# Designing a minibinder for a leucine-rich repeat protein from Triparma

A phenylalanine stands out among the valines and leucines of one β-strand in our target, a leucine-rich repeat domain-containing protein from Triparma. That strand is the centre of the site for an 86-residue minibinder. Every structure and binding outcome here is computed, and none is measured.

Target sequence: MERMKQVTRVVFLLNITKVGDWACYNAPNLVVVDIPEGITNIGYAYFYCCSSLKEIKFPKSLTSIGEASFQSCSSLEQVDLLHTKVQELGDYAFYFCTSLREVKIPDSLQTFGYDVFCKCSNLVPSDIGIGYGHDVSKVVAYLRSIQ

Starting binder sequence: MLKIPFENVEGFSDEALKSIEEIVRGALKNILGKDVPVEIDKNKKLPDKTEKGYSVSGEAESDNLVVVAIRDKDGDVVLRILIYFT

Structure prediction before any mutation:
């Protein structure tokens, strides 16, 4: 008996060393991206404006996330860097990620750029005194306090 | 029109096949920088190649999972897409 089937999940096993940037990728369905182990850097604007990106899995080998790599990923809900080696978050790396509500920060994080989490309106409750335009150091301290 | 060989999809509705085509079309647009219409061809054995030598093939691995591979001109997989269905 044939039944109508609907897409529930799309997972992209994306070799970012063989594919140019993924900027402005949009699809009719929510998308998961799984970045292969061994990758150490996500480059400038790689996922810029990927509005269909819902979930991303970072490799443990990751050491840096570049400028604007996830800027305007409006469906991205979670960023889990806890078990990565990330030391740097570039300027605007998650700027305007309006659905982002959970970020796990690794112990290795040392530096972060300007406005990394600016316009992430669901990340920090408004009643804890951290204003819009987010001071990244205050946001990072808050996130570490609750993880 | 890029014709995509697909195995084991006889049980999938036309609507499901169209969903697969839309996902593949979007991924190819990002890789190629231009929109290339695609169509699943259940009878095709060898994939067509784009102008830049990319090819696409797929199969249903179960009633609820389709896997699509996009390969470059050298035959290396640059993207694998896992598409889950209800």
């Amino acid at each position: 008996m044939e039944r109508m089937k609907q897409v529930t999940r799309v997972v992209f096993l994306l070799n970012i060393t063989k594919v140019g940037d993924w900027a402005c990728y949009n699809a009719p369905n929510l998308v998961v991206v799984d970045i292969p182990e061994g990758i150490t850097n996500i480059g400038y604007a790689y996922f810029y404006c990927c509005s269909s990106l819902k979930e991303i899995k970072f490799p443990k080998s990751l050491t840096s996330i570049g400028e604007a790599s996830f800027q305007s990923c409006s469906s991205l809900e979670q960023v889990d860097l806890l078990h990565t080696k990330v030391q740097e978050l570039g300027d605007y790396a998650f700027y305007f990620c309006t659905s982002l509500r959970e970020v796990k920060i690794p112990d290795s994080l040392q530096t972060f750029g300007y406005d990394v989490f600016c316009k992430c309106s669901n990340l920090v409750p408004s009643d804890i005194g951290i204003g819009y335009g987010h001071d990244v150091s205050k946001v990072v301290a808050y996130l570490r306090s609750i993880q | 029109m890029l014709k995509i060989p697909f195995e084991n999809v006889e049980g999938f509705s036309d609507e499901a096949l169209k969903s697969i085509e839309e996902i593949v079309r979007g991924a190819l647009k990002n890789i190629l920088g231009k929109d290339v219409p695609v169509e699943i061809d259940k009878n095709k054995k060898l994939p067509d190649k784009t102008e830049k030598g990319y090819s696409v093939s797929g199969e249903a691995e179960s009633d609820n999972l389709v896997v699509v591979a996009i390969r470059d001109k050298d035959g290396d997989v640059v993207l694998r897409i896992l598409i889950y269905f209800t």

The phenylalanine is target F12. In the starting model, binder residues 78 to 84, on its fifth strand, pair with the target through backbone hydrogen bonds running from N15 back to T8. The binder's first helix lies alongside, against target V7, V10 and F12.

Each round makes a mutation in the binder and compares it with the current lead, the best design so far.

## Round 1

Consider L79K. Does it raise, lower or preserve binding?

Result: It lowers predicted binding sharply. Binder L79, on the pairing strand, packs against target F12 and L14. With lysine there, no reliable bound arrangement emerges. The likely reason is the cost of burying a charge among hydrocarbon side chains.

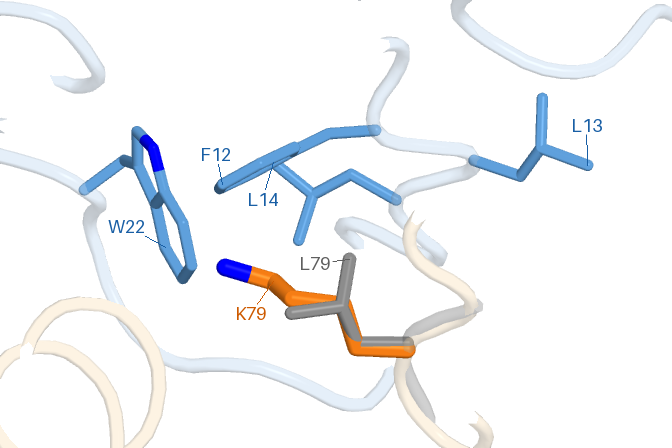
L79K overlaid on the earlier pose near target F12, L13, L14 and W22, with the old side chain gray, the new one orange and target residues blue. Throughout, dashed lines are the polar contacts of just the one model drawn; some don't hold up in repeat predictions, and the text doesn't count them.

## Round 2

What happens to binding when the binder carries G11Y?

Result: Binding probably stays level. Binder G11, in a loop, only grazes target E2 and K5, and the tyrosine finds no lasting contact. Binder N64 gains a hydrogen bond to target K5, without a clear net benefit. The current lead keeps glycine.

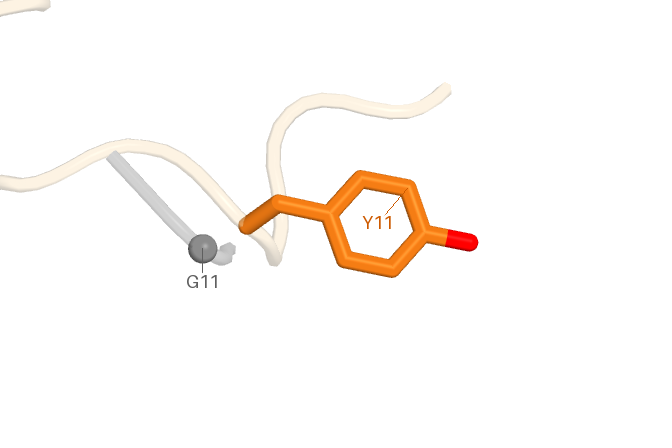
G11Y, with no target residue near enough to draw.

## Round 3

Is D76I a help, a hindrance or neither?

Result: A hindrance, by prediction. Binder D76, in the loop before the pairing strand, forms a salt bridge with target K18. Isoleucine cannot supply that charge pairing, and the complex can no longer be modelled with confidence.

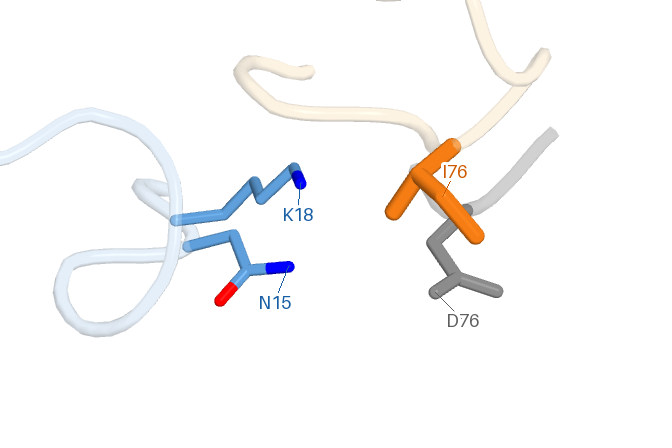
D76I beside target N15 and K18.

## Round 4

Is D76W a gain-of-affinity mutation?

Result: No, predicted affinity falls steeply. Tryptophan also gives up the salt bridge to target K18, and the binder's placement becomes uncertain. An aromatic ring can interact favorably with lysine, but here it appears a poor substitute for a carboxylate.

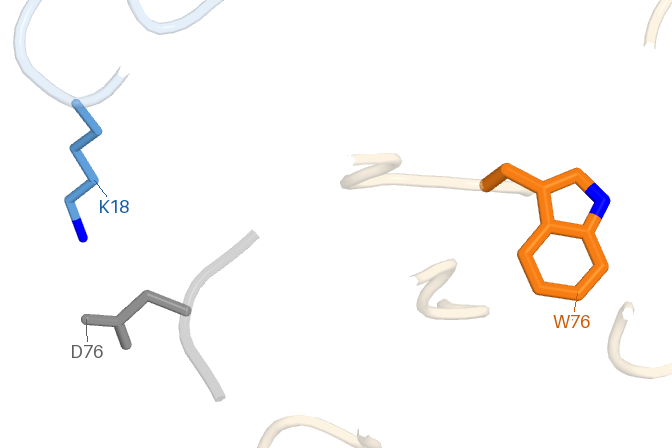
D76W superimposed on the earlier pose, next to target K18.

## Round 5

Does V78L raise, lower or preserve binding?

Result: It lowers modelled binding. Both residues make backbone hydrogen bonding with target N15 and pack against target K18 and V19, so the contacts do not explain the loss. Valine's β-branched shape favors strands, which may matter at this end of the pairing.

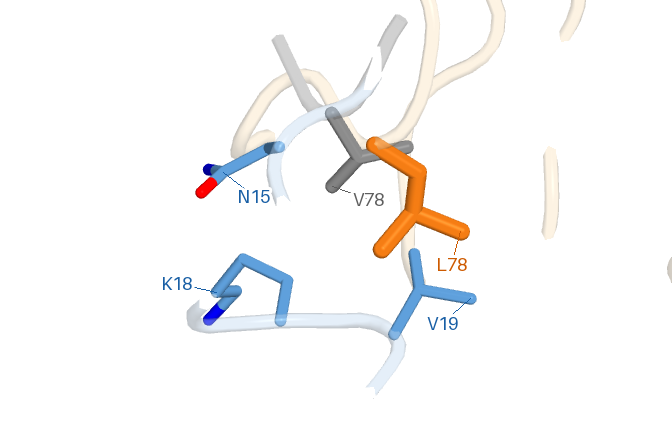
V78L among target N15, K18 and V19.

## Round 6

What happens to binding with R71K?

Result: Binding probably deteriorates. Position 71 lies on the binder's fourth strand, and neither residue touches the target consistently. The charge is preserved too, so any cause is probably indirect, perhaps in how arginine supports the binder's own fold.

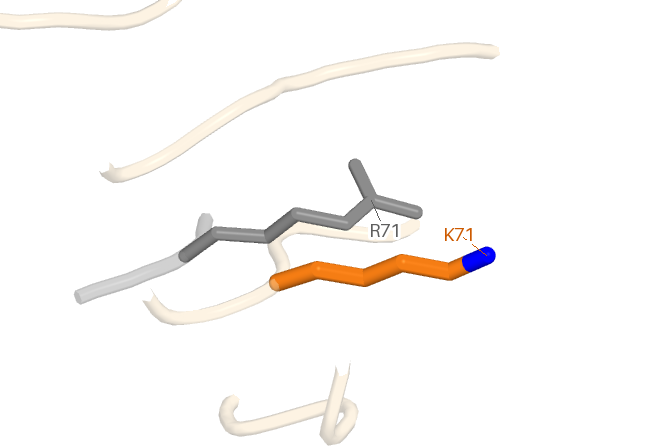
R71K, shown without target residues because none lies close.

## Round 7

What is your verdict on L79F: help, hindrance or neither?

Result: A large predicted hindrance. Phenylalanine keeps the hydrophobic character of the leucine that packs on target F12 and L14, yet it yields no dependable pose. Together with L79K, this suggests that the position needs both nonpolar chemistry and a suitable shape.

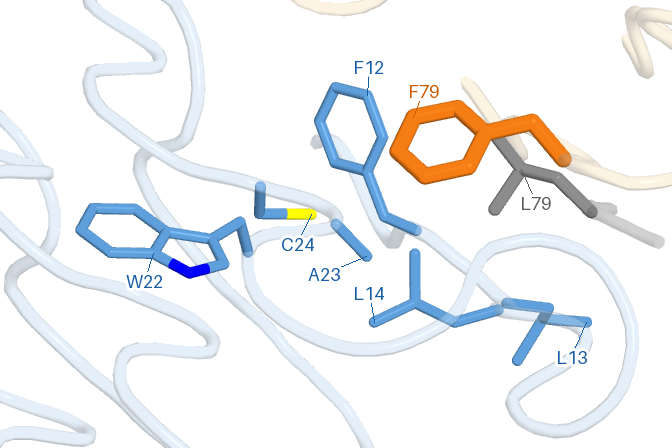
L79F with target F12, L13, L14, W22, A23 and C24.

## Round 8

Does D76L bring a gain in affinity?

Result: No, computed affinity drops heavily. Leucine removes the charge that pairs with target K18, and the model again fails to settle on a bound position. Three differently shaped hydrophobic residues have now lost here, which points to the missing salt bridge as the shared cause.

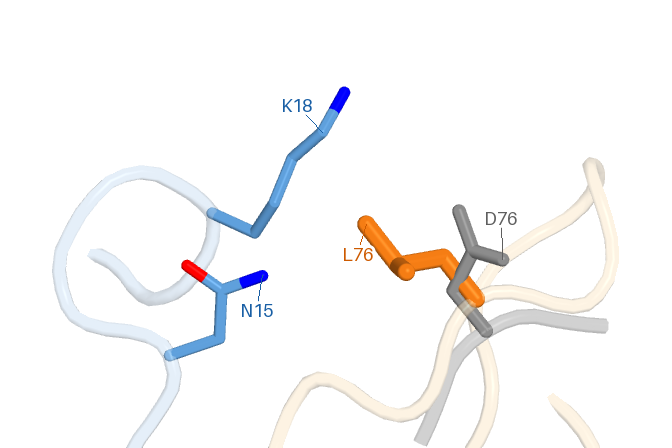
D76L near target N15 and K18.

## Round 9

Consider F12L, at the binder's own position 12. Does binding rise, fall or hold?

Result: It is predicted to fall. This loop phenylalanine packs on target K5, whereas leucine packs on target M4. Binder S13, A16 and F85 also gain contacts with M4. Meanwhile, binder D63 and F85 lose theirs with K5, and binder T86 loses a hydrogen bond to the backbone of target Q6. The shift toward M4 apparently does not repay those losses.

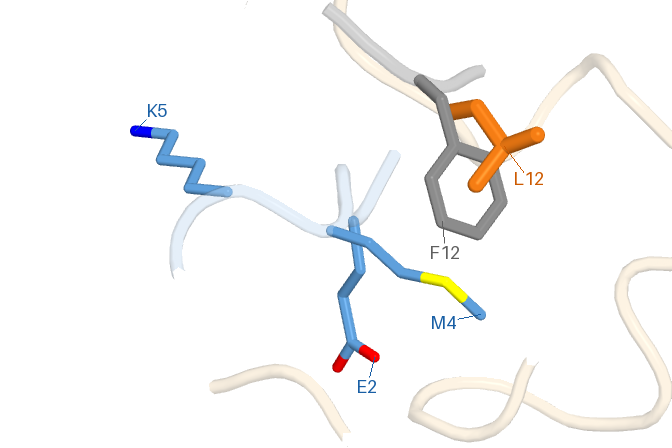
Binder F12L beside target E2, M4 and K5.

## Round 10

What happens to binding when the binder carries L82Q?

Result: Binding probably improves, and the variant becomes the current lead. Like leucine, glutamine pairs with the backbone of target V11 and packs on target L13, so the contacts do not account for the gain. Strand side chains alternate direction, and position 82 points away from the face bearing binder L79 and I81. A neutral polar group may suit this side if it is more exposed to water.

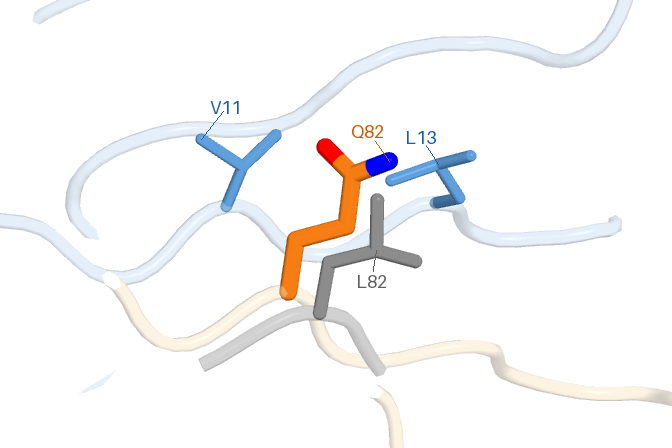
L82Q alongside target V11 and L13.

## Round 11

Would you call F85W a help, a hindrance or neither?

Result: A major hindrance in the prediction. Binder F85, at the end of the pairing strand, packs on target K5, Q6 and V7. Tryptophan keeps these partners, and binder I23 regains a contact with target F12. Nothing in those contacts explains the drop, though the larger ring may fit awkwardly.

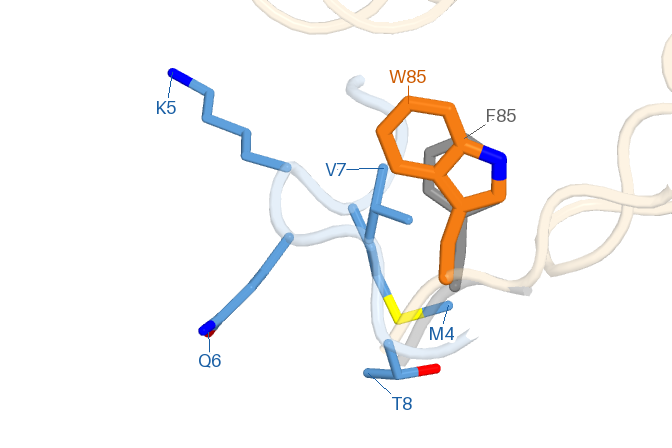
F85W against target M4, K5, Q6, V7 and T8.

## Round 12

Is Q82E a gain-of-affinity mutation?

Result: No, it greatly reduces predicted affinity. The backbone pairing with target V11 and the packing on target L13 both remain. Glutamate is nearly the same shape as glutamine, so charge is the likely problem: a carboxylate is costlier to pull out of water beside nonpolar residues. The current lead retains Q82.

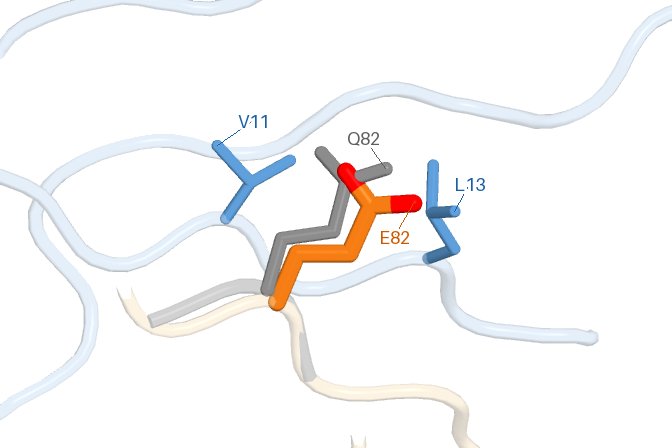
Q82E next to target V11 and L13.

## Round 13

Does I23F raise, lower or preserve binding?

Result: It lowers computed binding by a wide margin. Binder I23 reaches from the first helix to target V7 and V10. With phenylalanine, no trustworthy complex is found. As at position 79, a rigid ring seems ill suited to space filled by a branched aliphatic side chain.

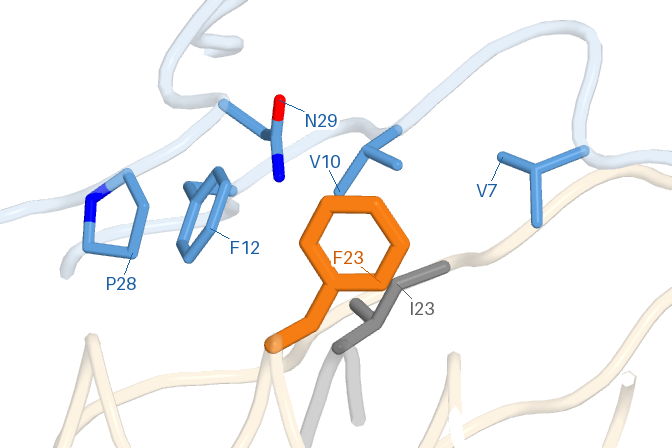
I23F near target V7, V10, F12, P28 and N29.

## Round 14

How does binding respond to F85K?

Result: It probably deteriorates severely. The ring that packs on target K5, Q6 and V7 is gone, and the bound pose becomes doubtful. Lysine offers less flat nonpolar surface, and its positive charge may be unwelcome near target K5.

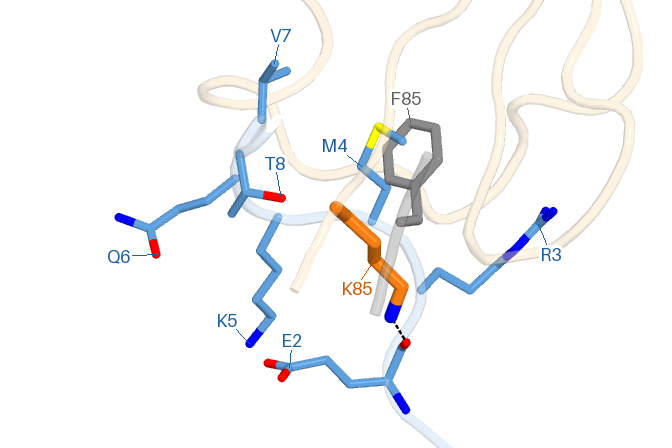
F85K with the target stretch from E2 to T8.

## Round 15

Your verdict on S13N: a help, a hindrance or neither?

Result: A hindrance, as modelled. In the current lead, this loop serine rests against target E2. Asparagine loses that contact and only brushes target K5, while binder T86 gains packing on target Q6. The smaller residue may sit more easily against the start of the target chain.

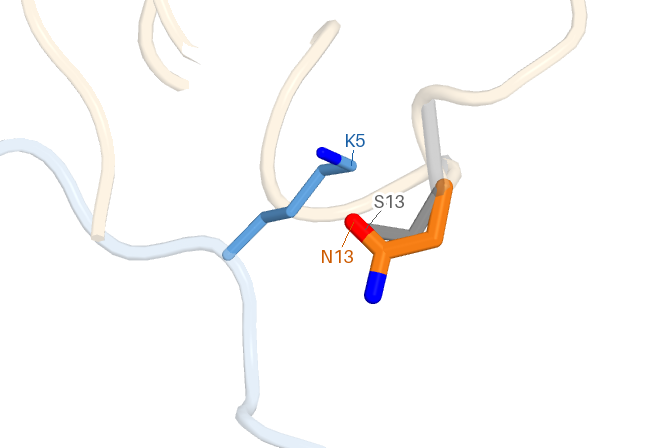
S13N near target K5, with the old binder overlaid on the new pose.

## Round 16

Does F85S increase affinity?

Result: No, expected affinity is much lower. Serine trades packing on target K5, Q6 and V7 for packing on M4 and a hydrogen bond to the Q6 backbone. Binder N8 and E10 gain hydrogen bonds to target R3, and binder F12 meets target M4. However, binder T86 loses its hydrogen bonds with target Q6 and its packing on target T8. With larger, charged and smaller replacements all losing, phenylalanine appears to fit this spot particularly well.

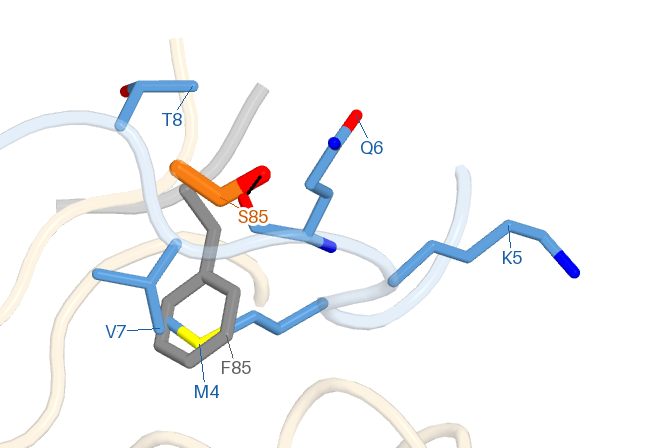
F85S beside target M4, K5, Q6, V7 and T8.

## Round 17

Consider N30D. Does it raise, lower or preserve binding?

Result: It raises predicted binding, and the current lead now carries D30 along with Q82. Binder N30, on the first helix, makes only glancing contact with target A23 and A27. Aspartate packs on target A27 and N29 and hydrogen bonds to both the backbone and the side chain of N29. Binder G26 adds a backbone hydrogen bond to the same residue. A carboxylate is a strong hydrogen-bond acceptor, which plausibly helps fasten the helix to this target loop.

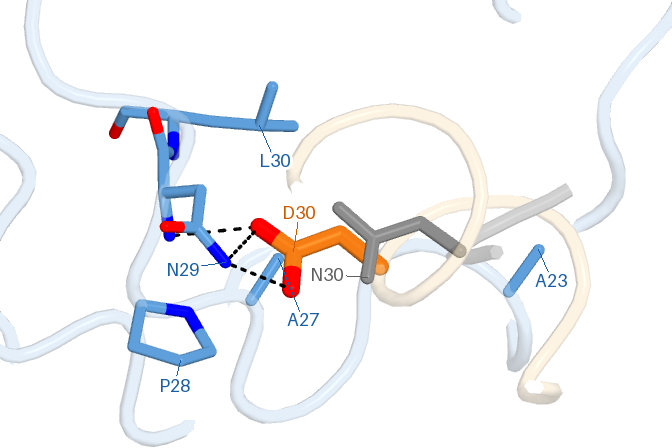
N30D with target A23, A27, P28, N29 and L30.

## Round 18

What happens to binding with D30Q?

Result: Binding probably deteriorates a great deal. Glutamine packs on target W22 and hydrogen bonds to the backbone of target A23, but the bonds to target N29 disappear, including the one from binder G26. Since neither asparagine nor glutamine engages N29 as aspartate does, the charge seems important, and the short reach may be too.

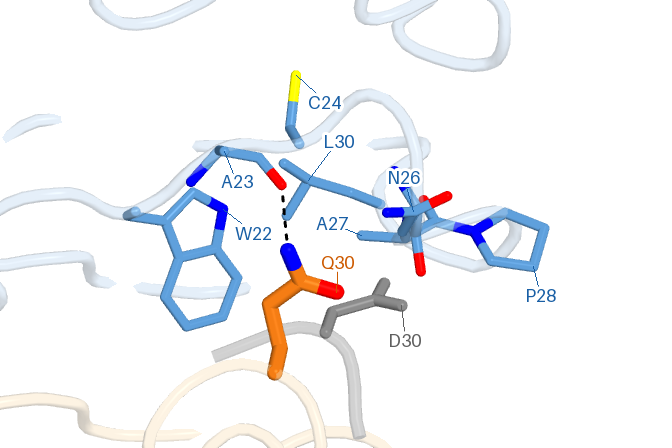
D30Q near target W22, A23, C24, N26, A27, P28 and L30.

## The final design

The best design comes from round 17 and carries N30D/L82Q. It ranks far above the start in predicted binding, and its interface is modelled with confidence.

Final binder sequence: MLKIPFENVEGFSDEALKSIEEIVRGALKDILGKDVPVEIDKNKKLPDKTEKGYSVSGEAESDNLVVVAIRDKDGDVVLRIQIYFT

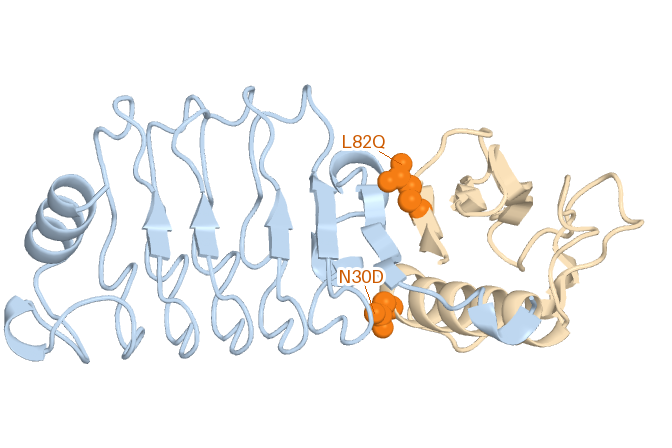
The whole final complex, with the target pale blue, the binder pale orange and the side chains that differ from the start as orange spheres.

## What this target wants from a binder

The predictions favor a binder strand that pairs with the target backbone from T8 to N15, backed by closely fitted nonpolar side chains. Binder L79 and I81 cover target F12, while binder I23 and I83 cover target V7 and V10. Valine is preferred to leucine at binder position 78, and phenylalanine is the best residue tried at 85, against target K5, Q6 and V7.

Around that core, the models favor aspartate at binder position 76 for target K18, aspartate at 30 for target N29, and neutral glutamine at 82 beside target L13. They also prefer binder F12, S13 and R71 to the single alternative tried for each.

The changes they disfavor are phenylalanine at binder position 23 or 79, lysine at 79 or 85, tryptophan or serine at 85, glutamate at 82, glutamine at 30, and hydrophobic replacements for D76.